# Fitting a helical minibinder to a DUF4219 protein

The surface covered by the binder consists of neighbouring helices and their adjoining loops, where nonpolar side chains lie among asparagines, a threonine and an aspartate. It belongs to a DUF4219 domain-containing protein from Paspalum notatum var. saurae.

Target sequence: MSTDRAPFFDGKGFPRWKVLMEAHLQAWGLDVWRVTKEGTRSNSARERQFDAIAKSTLLSSLRDDVFNRVFASPNAHELWKQIVENHEGSVDVANQKYHVLADELTSFKQFANESAHDMFSRLNTLVNEINNLGLKQVKMER

Starting minibinder, 70 residues: MSPSKKLQKIAKEIGKILQKEHPSYKEQADEFRPFEDELNDLADEVEDDEEMLSVVELFLDMIEAGEKAD

Structure prediction before any mutation:
Amino acid sequence: MSTDRAPFFDGKGFPRWKVLMEAHLQAWGLDVWRVTKEGTRSNSARERQFDAIAKSTLLSSLRDDVFNRVFASPNAHELWKQIVENHEGSVDVANQKYHVLADELTSFKQFANESAHDMFSRLNTLVNEINNLGLKQVKMER
Amino acid sequence: MSPSKKLQKIAKEIGKILQKEHPSYKEQADEFRPFEDELNDLADEVEDDEEMLSVVELFLDMIEAGEKAD
């Protein structure tokens, strides 16, 4: 049974893609998802077939730069593990930026030669970036 | 205190809240809630100043987003 619309990872929204890809592999078959999540149980032809389906699906669903980082993985389980490990840090990077912006807000002040207009323009940009990162973080956590 | 100084004070206090670790957006939003009345008063007070009004509205949006998050 073919599922012809595997979710494509374009480098954005990893948490959403992860959930969709997990559901997609489960729709292929619970053994396909099992070998992806846990690895094969044996070296049987049937277990190798589940692995091949999962690996082919994952590899065909990645933007080139992601593909190039993980394509040498020996099986679907290691491939999945590498994709996840490489991209769960994107949430950590966004969280780090959020805290840097929060520090800037906490110490916010007018520069010595800055007009009130320019000061509030900078404040608008800063608060808008904080709000955008907060919303993006919520989506990434799903 | 002038509207400019009030808004700068609120910005710094919100920054301090953002630096805290919170289990959820709702708990973070609950710490912003005491500023809601002052921000609404400031919106009326600075309605003719686009830059200040925009900052006030962004802070109010921050509170609203926390209330909608689960």

All structures here are models, and each verdict on binding is predicted from the modelled interface rather than measured.

At the start, the binder's first helix runs across target Phe120, Leu105, Thr106 and Asp103, while its third helix follows target Phe120, Asn124, Val127 and Asn131. Each step mutates the best design so far, and only improvements are carried forward. Mutations always concern the binder; residues numbered above 70 are the target's.

## Step 1: Ile14Leu + Leu58Ile

Ile14, in the first helix, rests on target Leu105. Leu58, in the third, lies against Asn124, Val127 and Asn128, its backbone hydrogen-bonded to Asn131. In the model, Ile14Leu + Leu58Ile appears detrimental to binding. Leu14 still meets Leu105, but Ile58 loses Asn124 and the backbone bond, perhaps because branching near the backbone suits this helical site poorly.

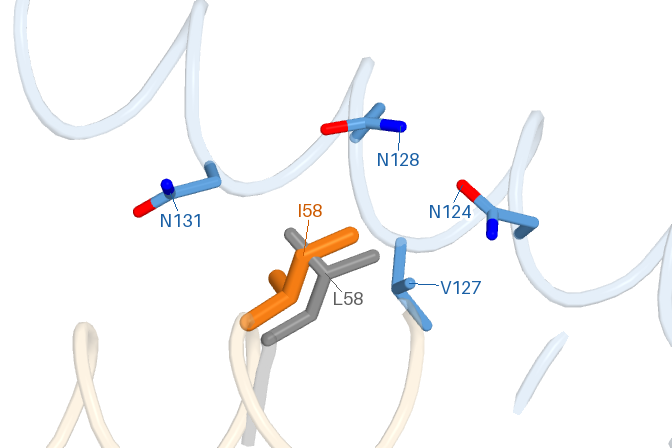
Leu58Ile, with the old side chain gray, the new one orange, and target Asn124, Val127, Asn128 and Asn131 blue. These views use one predicted model apiece and draw its polar contacts as dashes; the text goes by what most predictions agree on, which may be fewer bonds.

## Step 2: Lys12Leu + Leu58Phe

Lys12 hydrogen-bonds from the first helix to the backbone of target Phe108, and Leu58 faces the asparagines around Val127. With Lys12Leu + Leu58Phe present, the binder's hold is predicted to loosen greatly. No reliable bound arrangement emerges. Leucine cannot make the lysine's hydrogen bond, and a phenyl ring may crowd the asparagines.

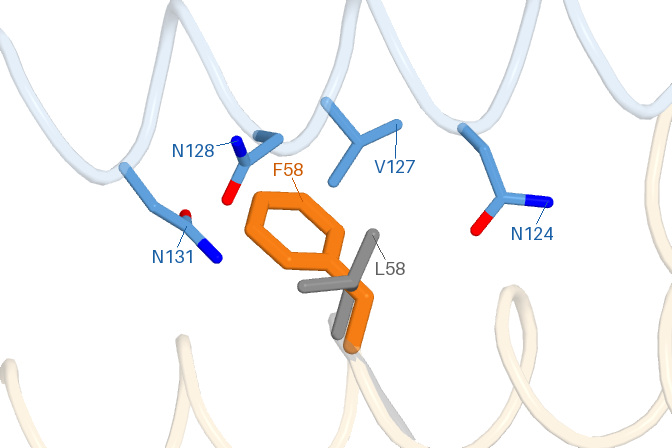
Leu58Phe laid onto the earlier pose, beside target Asn124, Val127, Asn128 and Asn131.

## Step 3: Met52Ala + Leu58Asn

In the third helix, Met52 leans on target Phe120, while Leu58 presents hydrocarbon to a largely polar patch. Predicted binding after Met52Ala + Leu58Asn is better than that of the best design so far, and both mutations are kept.

Ala52 still touches Phe120. Asn58 retains Val127 and the backbone bond to Asn131, and adds hydrogen bonds to Asn124 and Asn128. Amides both donate and accept hydrogen bonds, so their pairing is a plausible source of the gain, although neither mutation is tested alone. Elsewhere, binder Gln8 engages the target's Phe108 to Gln110 loop as Lys12 lets go of it.

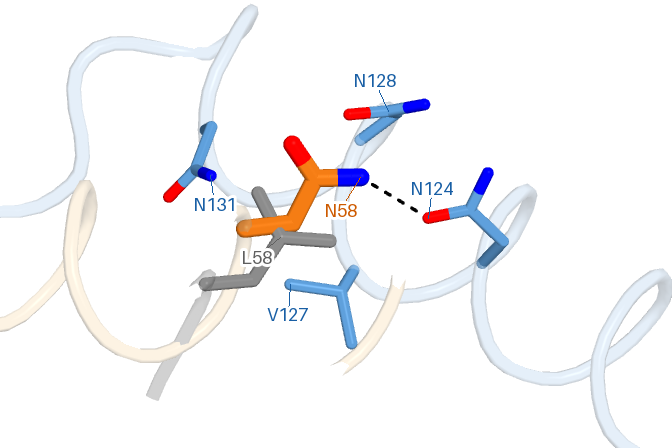
Leu58Asn among target Asn124, Val127, Asn128 and Asn131.

## Step 4: Leu7Asp + Tyr25Phe

Leu7, in the first helix, covers target Phe120. Tyr25, in the second, touches Met140 and Lys136 and hydrogen-bonds to the latter's backbone. For Leu7Asp + Tyr25Phe, the computed verdict is strongly unfavorable. The binder cannot be placed with confidence. A carboxylate against an aromatic ring and the loss of the tyrosine hydroxyl could each contribute.

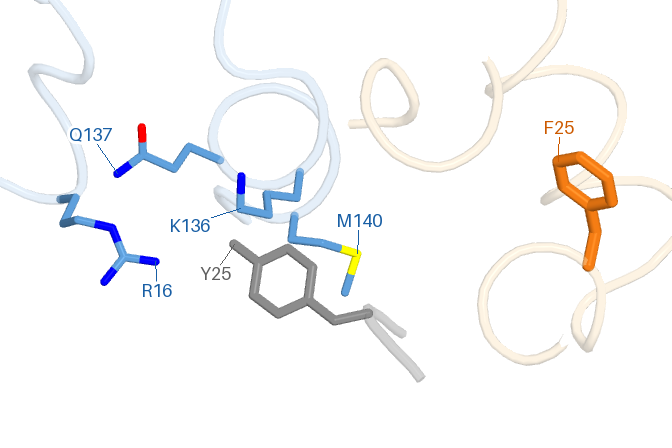
Tyr25Phe laid onto the earlier pose, near target Lys136, Gln137 and Met140.

## Step 5: Gln8Phe + Asp49Glu

Gln8 reaches from the first helix to target Phe108, Lys109, Gln110 and Met119, hydrogen-bonding to the Gln110 backbone. Asp49, in a loop, only grazes Phe120. Gln8Phe + Asp49Glu appears highly detrimental to predicted binding. The model finds no convincing complex, possibly because a rigid ring cannot replace an amide's bond to the target backbone.

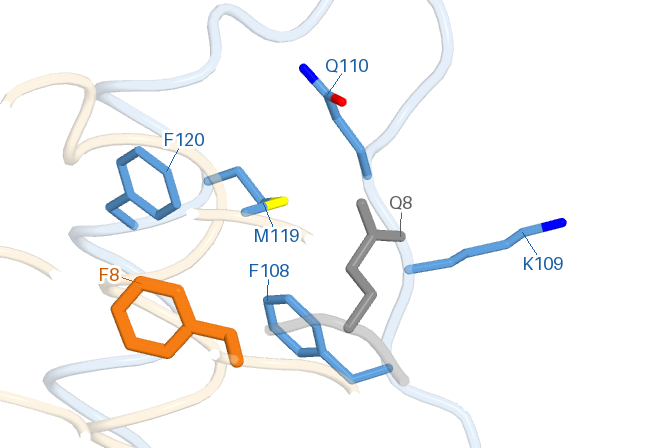
Gln8Phe laid onto the earlier pose, with target Phe108, Lys109, Gln110 and Met119.

## Step 6: Gln8Asn + Ala52Lys

Gln8 holds the same target loop, and Ala52 sits on Phe120. Provided Gln8Asn + Ala52Lys is present, the binder's grip is expected to weaken sharply. Its position on the target becomes uncertain. Asparagine keeps the amide but may be too short to reach the loop, while lysine brings a charge to a nonpolar contact.

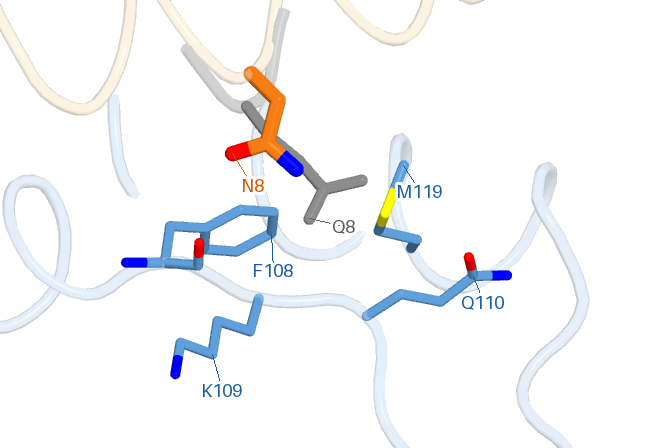
Gln8Asn with target Phe108, Lys109, Gln110 and Met119.

## Step 7: Ala11Leu + Ile17Leu

In the first helix, Ala11 meets target Leu105, whereas Ile17 has no lasting target contact. Modelled binding after Ala11Leu + Ile17Leu is far worse than that of the best design so far. No well-defined complex results. Since position 11 faces the target, a larger side chain there may wedge the surfaces apart.

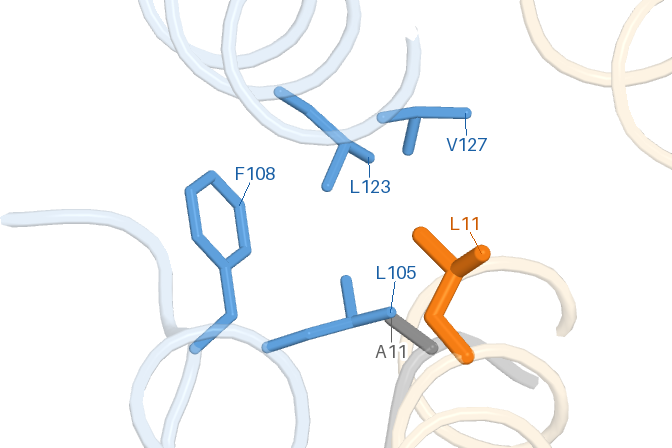
Ala11Leu with target Leu105, Phe108, Leu123 and Val127.

## Step 8: Ile17Leu + Val55Glu + Met62Ile

Ile17 lies outside the interface. In the third helix, Val55 contacts target Phe120, Leu123 and Asn124, and Met62 contacts Ile130, Asn131 and Leu135. Looking at the three mutations together, the predicted verdict is very unfavorable. The binder docks differently, with Leu17 against Gln110, Ser115 and Ala116, and neither Glu55 nor Ile62 steadily engaged. The cost of burying a charge at position 55 is a likely cause.

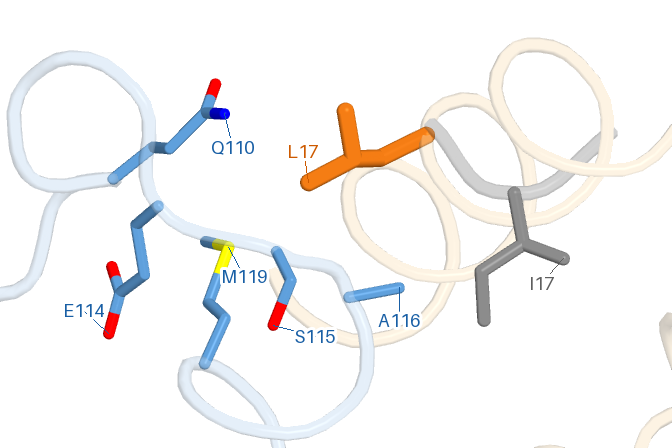
Ile17Leu, with the old binder laid onto the new pose, near target Gln110, Ser115 and Ala116.

## Step 9: Gln19Lys + Glu27Asp + Gln28Leu

Gln19, at the end of the first helix, touches target Ala102 and hydrogen-bonds to Asp103 and Thr106. In the second helix, Glu27 has no steady partner and Gln28 brushes Lys139. Gln19Lys + Glu27Asp + Gln28Leu appears highly beneficial to predicted binding, and all three are carried forward.

Lys19 lies along Ala102 and forms a salt bridge with Asp103. Leu28 settles on Leu135 and Val138, while Asp27 stays clear of the target. Charge pairing and added nonpolar burial probably both help, but their shares cannot be separated.

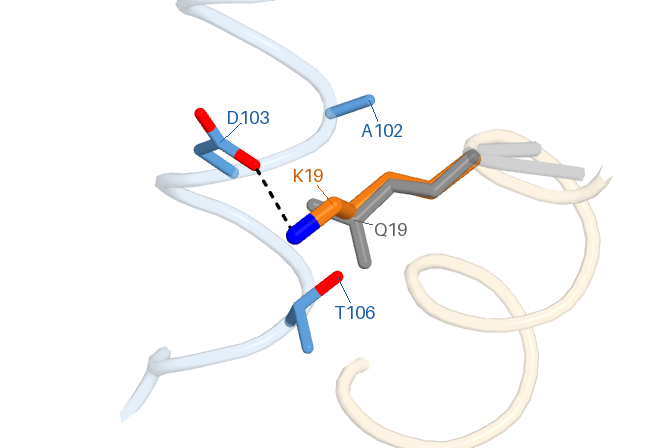
Gln19Lys beside target Ala102, Asp103 and Thr106.

## Step 10: Gln8Ile + Ile14Leu + Lys19Gln

Gln8 bonds to the backbone of target Gln110, Ile14 now scarcely reaches Leu105, and Lys19 pairs with Asp103. With all three mutated, the modelled hold loosens greatly. Ile8 keeps Phe108 and Met119 but loses the loop bond, and Gln19 trades the salt bridge for a hydrogen bond to Thr106. Leu14 meets Leu105 and Ile130, apparently too little to offset these polar losses.

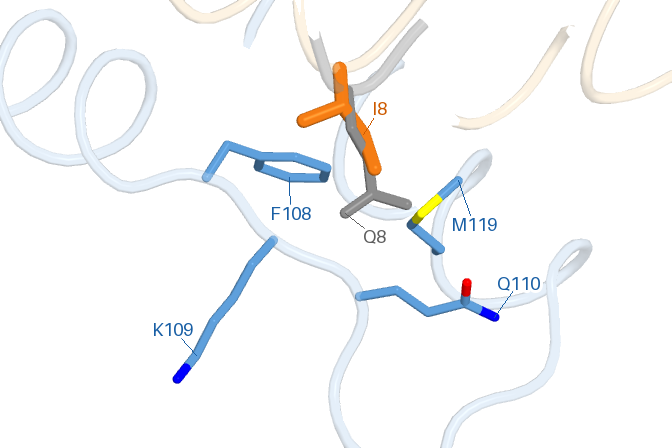
Gln8Ile with target Phe108, Lys109, Gln110 and Met119.

## Step 11: Phe32Met + Asn58Tyr

Phe32, in the second helix, skims target Leu135. Asn58 touches Val127 and hydrogen-bonds to Asn124 and, through its backbone, Asn131. Computed binding after Phe32Met + Asn58Tyr is much weaker than that of the best design so far. Met32 makes no lasting contact, and Tyr58 rests on Val127 and Asn131 without either bond. This again suggests that a small amide suits the site better than a ring.

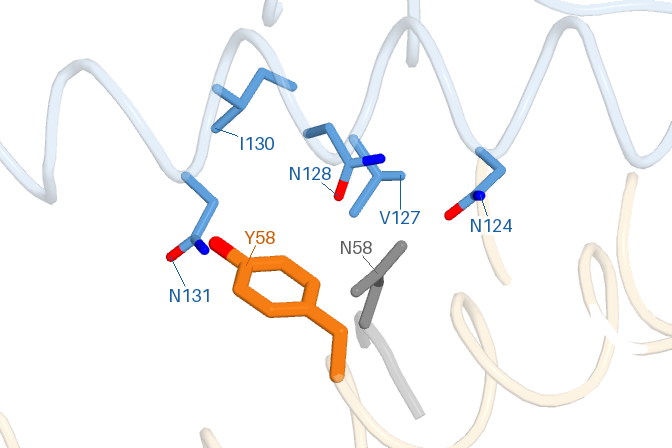
Asn58Tyr with target Asn124, Val127, Asn128, Ile130 and Asn131.

## Step 12: Glu51Leu + Val55His

Glu51, early in the third helix, lies against target His117, Phe120 and Ser121; a turn later, Val55 meets Phe120, Leu123 and Asn124. For Glu51Leu + Val55His, the predicted verdict is strongly unfavorable. The model settles on no dependable placement. Histidine may be too large and polar for the valine's niche, and leucine removes a polar group beside His117.

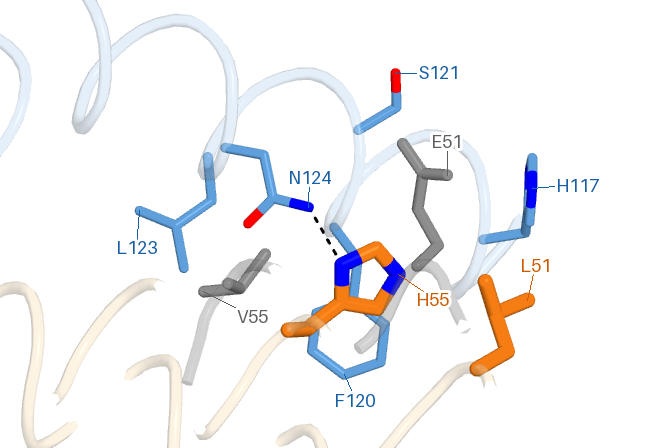
Val55His and Glu51Leu with target His117, Phe120, Ser121, Leu123 and Asn124.

## Step 13: Glu21Gly + Met62Arg

Glu21, in the loop after the first helix, touches target Lys139 and Glu141, and Met62 touches Ile130 and Asn131. Glu21Gly + Met62Arg appears very damaging to modelled binding. Arg62 hydrogen-bonds to Asn131 and reaches Leu135 but leaves Ile130. Gly21 disengages, and binder His22 loses both Met140 and its backbone bond to Lys139, perhaps because glycine makes the loop more mobile.

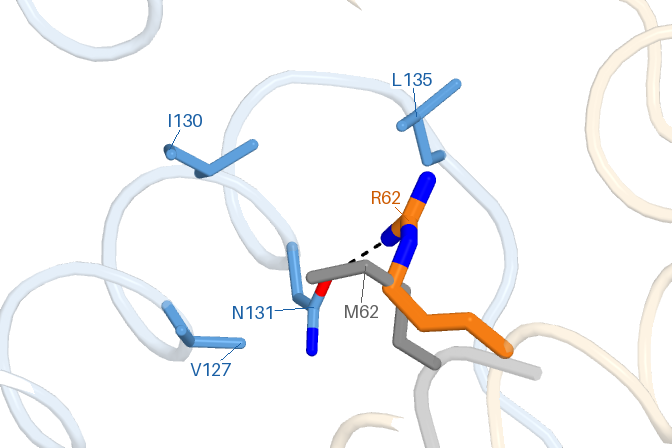
Met62Arg with target Val127, Ile130, Asn131 and Leu135.

## Step 14: Leu18Met + Glu21Asp + Tyr25Ile

Leu18, in the first helix, contacts target Tyr98 and Ile130; Glu21 contacts Lys139 and Glu141; Tyr25 rests on Met140. Provided all three mutations are present, the hold is predicted to loosen. Met18 adds Ala102 and Ile25 adds Lys136, but Asp21 merely grazes Arg142 and binder His22 loses Val138. Poorer loop contact may outweigh the additions.

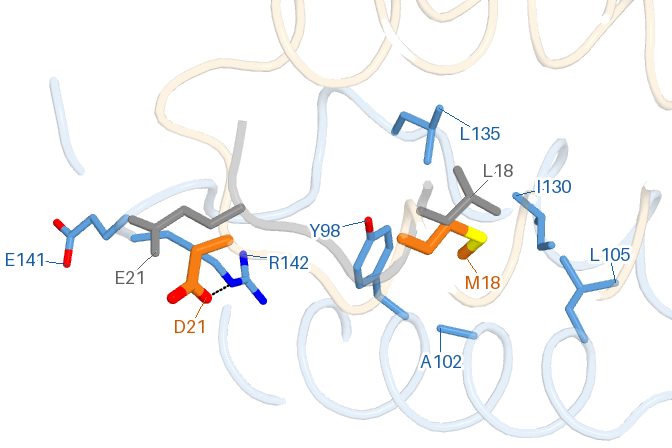
Leu18Met and Glu21Asp with target Tyr98, Ala102, Ile130, Glu141 and Arg142.

## Step 15: Ser4Ala + Glu51His

Ser4, early in the first helix, touches target Phe120 and hydrogen-bonds to Gln110. Glu51 spans His117, Phe120 and Ser121. Predicted binding after Ser4Ala + Glu51His is worse than that of the best design so far. Both new residues keep Phe120, and His51 hydrogen-bonds to His117, which seemingly does not repay the loss of the Gln110 bond and the Ser121 contact.

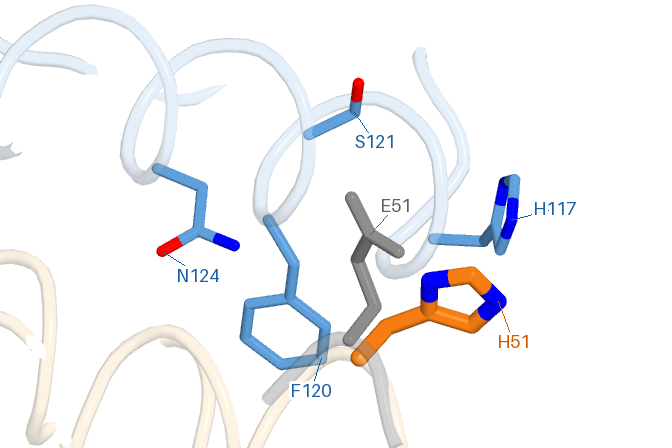
Glu51His with target His117, Phe120, Ser121 and Asn124.

## Step 16: Lys20Glu + Glu21Arg

In the binder's loop, Lys20 lightly touches target Val138 and Lys139, and Glu21 lies against Lys139 and Glu141. Looking at Lys20Glu + Glu21Arg, the computed verdict is highly unfavorable. Glu20 finds no steady partner, Arg21 just brushes Tyr98, and binder His22 loses its backbone bond to Lys139. Repulsion between arginine and Lys139 could unsettle the loop.

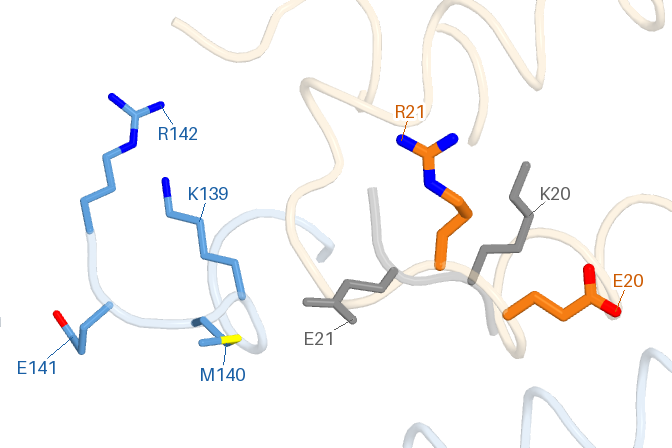
Glu21Arg and Lys20Glu with target Lys139, Met140, Glu141 and Arg142.

## Step 17: Gly15Tyr + Val55Ser

Gly15, in the first helix, makes a backbone hydrogen bond to target Thr106, and Val55 sits against Phe120, Leu123 and Asn124. Gly15Tyr + Val55Ser appears severely detrimental to predicted binding. No trustworthy docking is found. Tyrosine probably lacks room where the helix approaches so closely, and serine gives up nonpolar bulk.

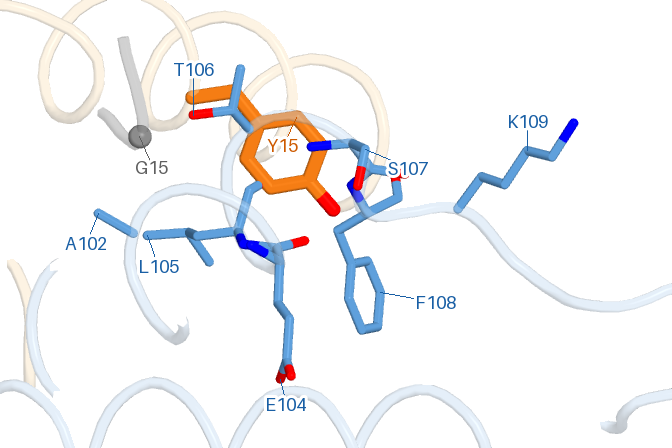
Gly15Tyr laid onto the earlier pose, near target Ala102, Leu105, Thr106 and Phe108.

## Step 18: Ala11Gly + Lys19Ile + Tyr25Leu

Ala11 touches target Leu105 and Leu123, Lys19 pairs with Asp103, and Tyr25 meets Met140. With these three mutations, the hold is expected to loosen greatly. Gly11 hardly reaches Leu105, and Ile19 covers Ala102, Asp103 and Thr106 without a salt bridge. These losses probably outweigh Leu25's added contacts with Lys136 and Lys139 and a new salt bridge from binder Glu21 to Arg142.

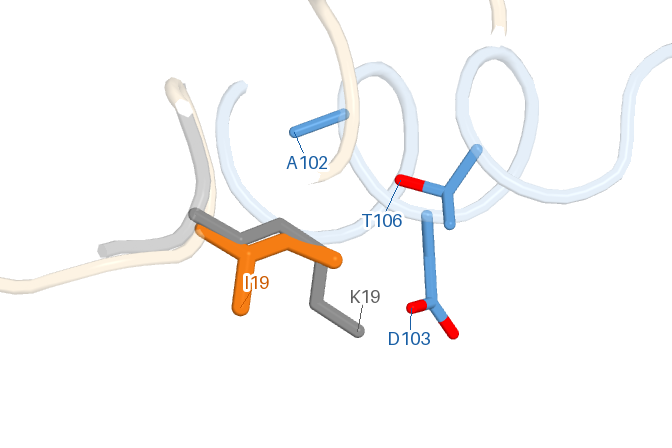
Lys19Ile beside target Ala102, Asp103 and Thr106.

## The resulting design

The best design overall comes from step 9 and carries Gln19Lys + Glu27Asp + Gln28Leu + Met52Ala + Leu58Asn. It is predicted to bind far better than the start, with a confidently modelled interface.

Final sequence: MSPSKKLQKIAKEIGKILKKEHPSYKDLADEFRPFEDELNDLADEVEDDEEALSVVENFLDMIEAGEKAD

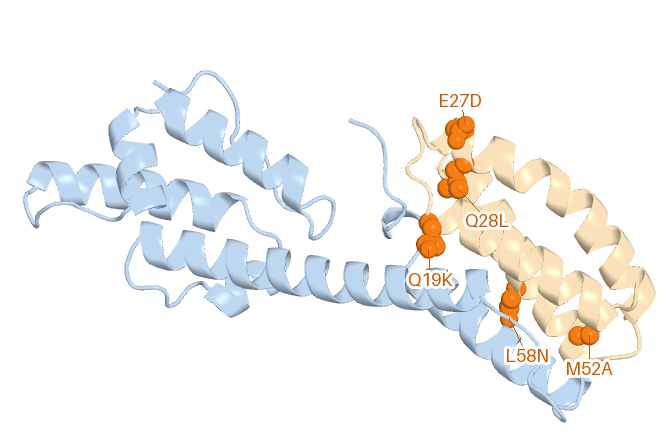
The final complex, with the target pale blue, the binder pale orange, and side chains that differ from the start as orange spheres.

## What this target wants from a binder

Because mutations always come in groups here, preferences at single positions are inferences. The predictions favor a nonpolar centre, with binder Leu7, Ala11, Ala52, Val55 and Phe59 covering target Leu105, Phe120, Leu123 and Val127. Leu18 and Met62 extend it to Ile130, and Leu28 to Leu135 and Val138. Close approaches call for small residues: alanine at 11 and glycine at 15.

Around this centre, the predictions favor matched polar partners: lysine at 19 for target Asp103, asparagine at 58 for Asn124, and glutamine at 8 and serine at 4 for Gln110. They also favor keeping binder Glu21 and His22 along target Lys139 to Glu141.

They disfavor charge at 7 or 52, polar residues at 55, bulk at 11 or 15, rings at 8 or 58, and glycine, aspartate or arginine at 21. New contacts that come at the expense of these pairings generally leave predicted binding weaker.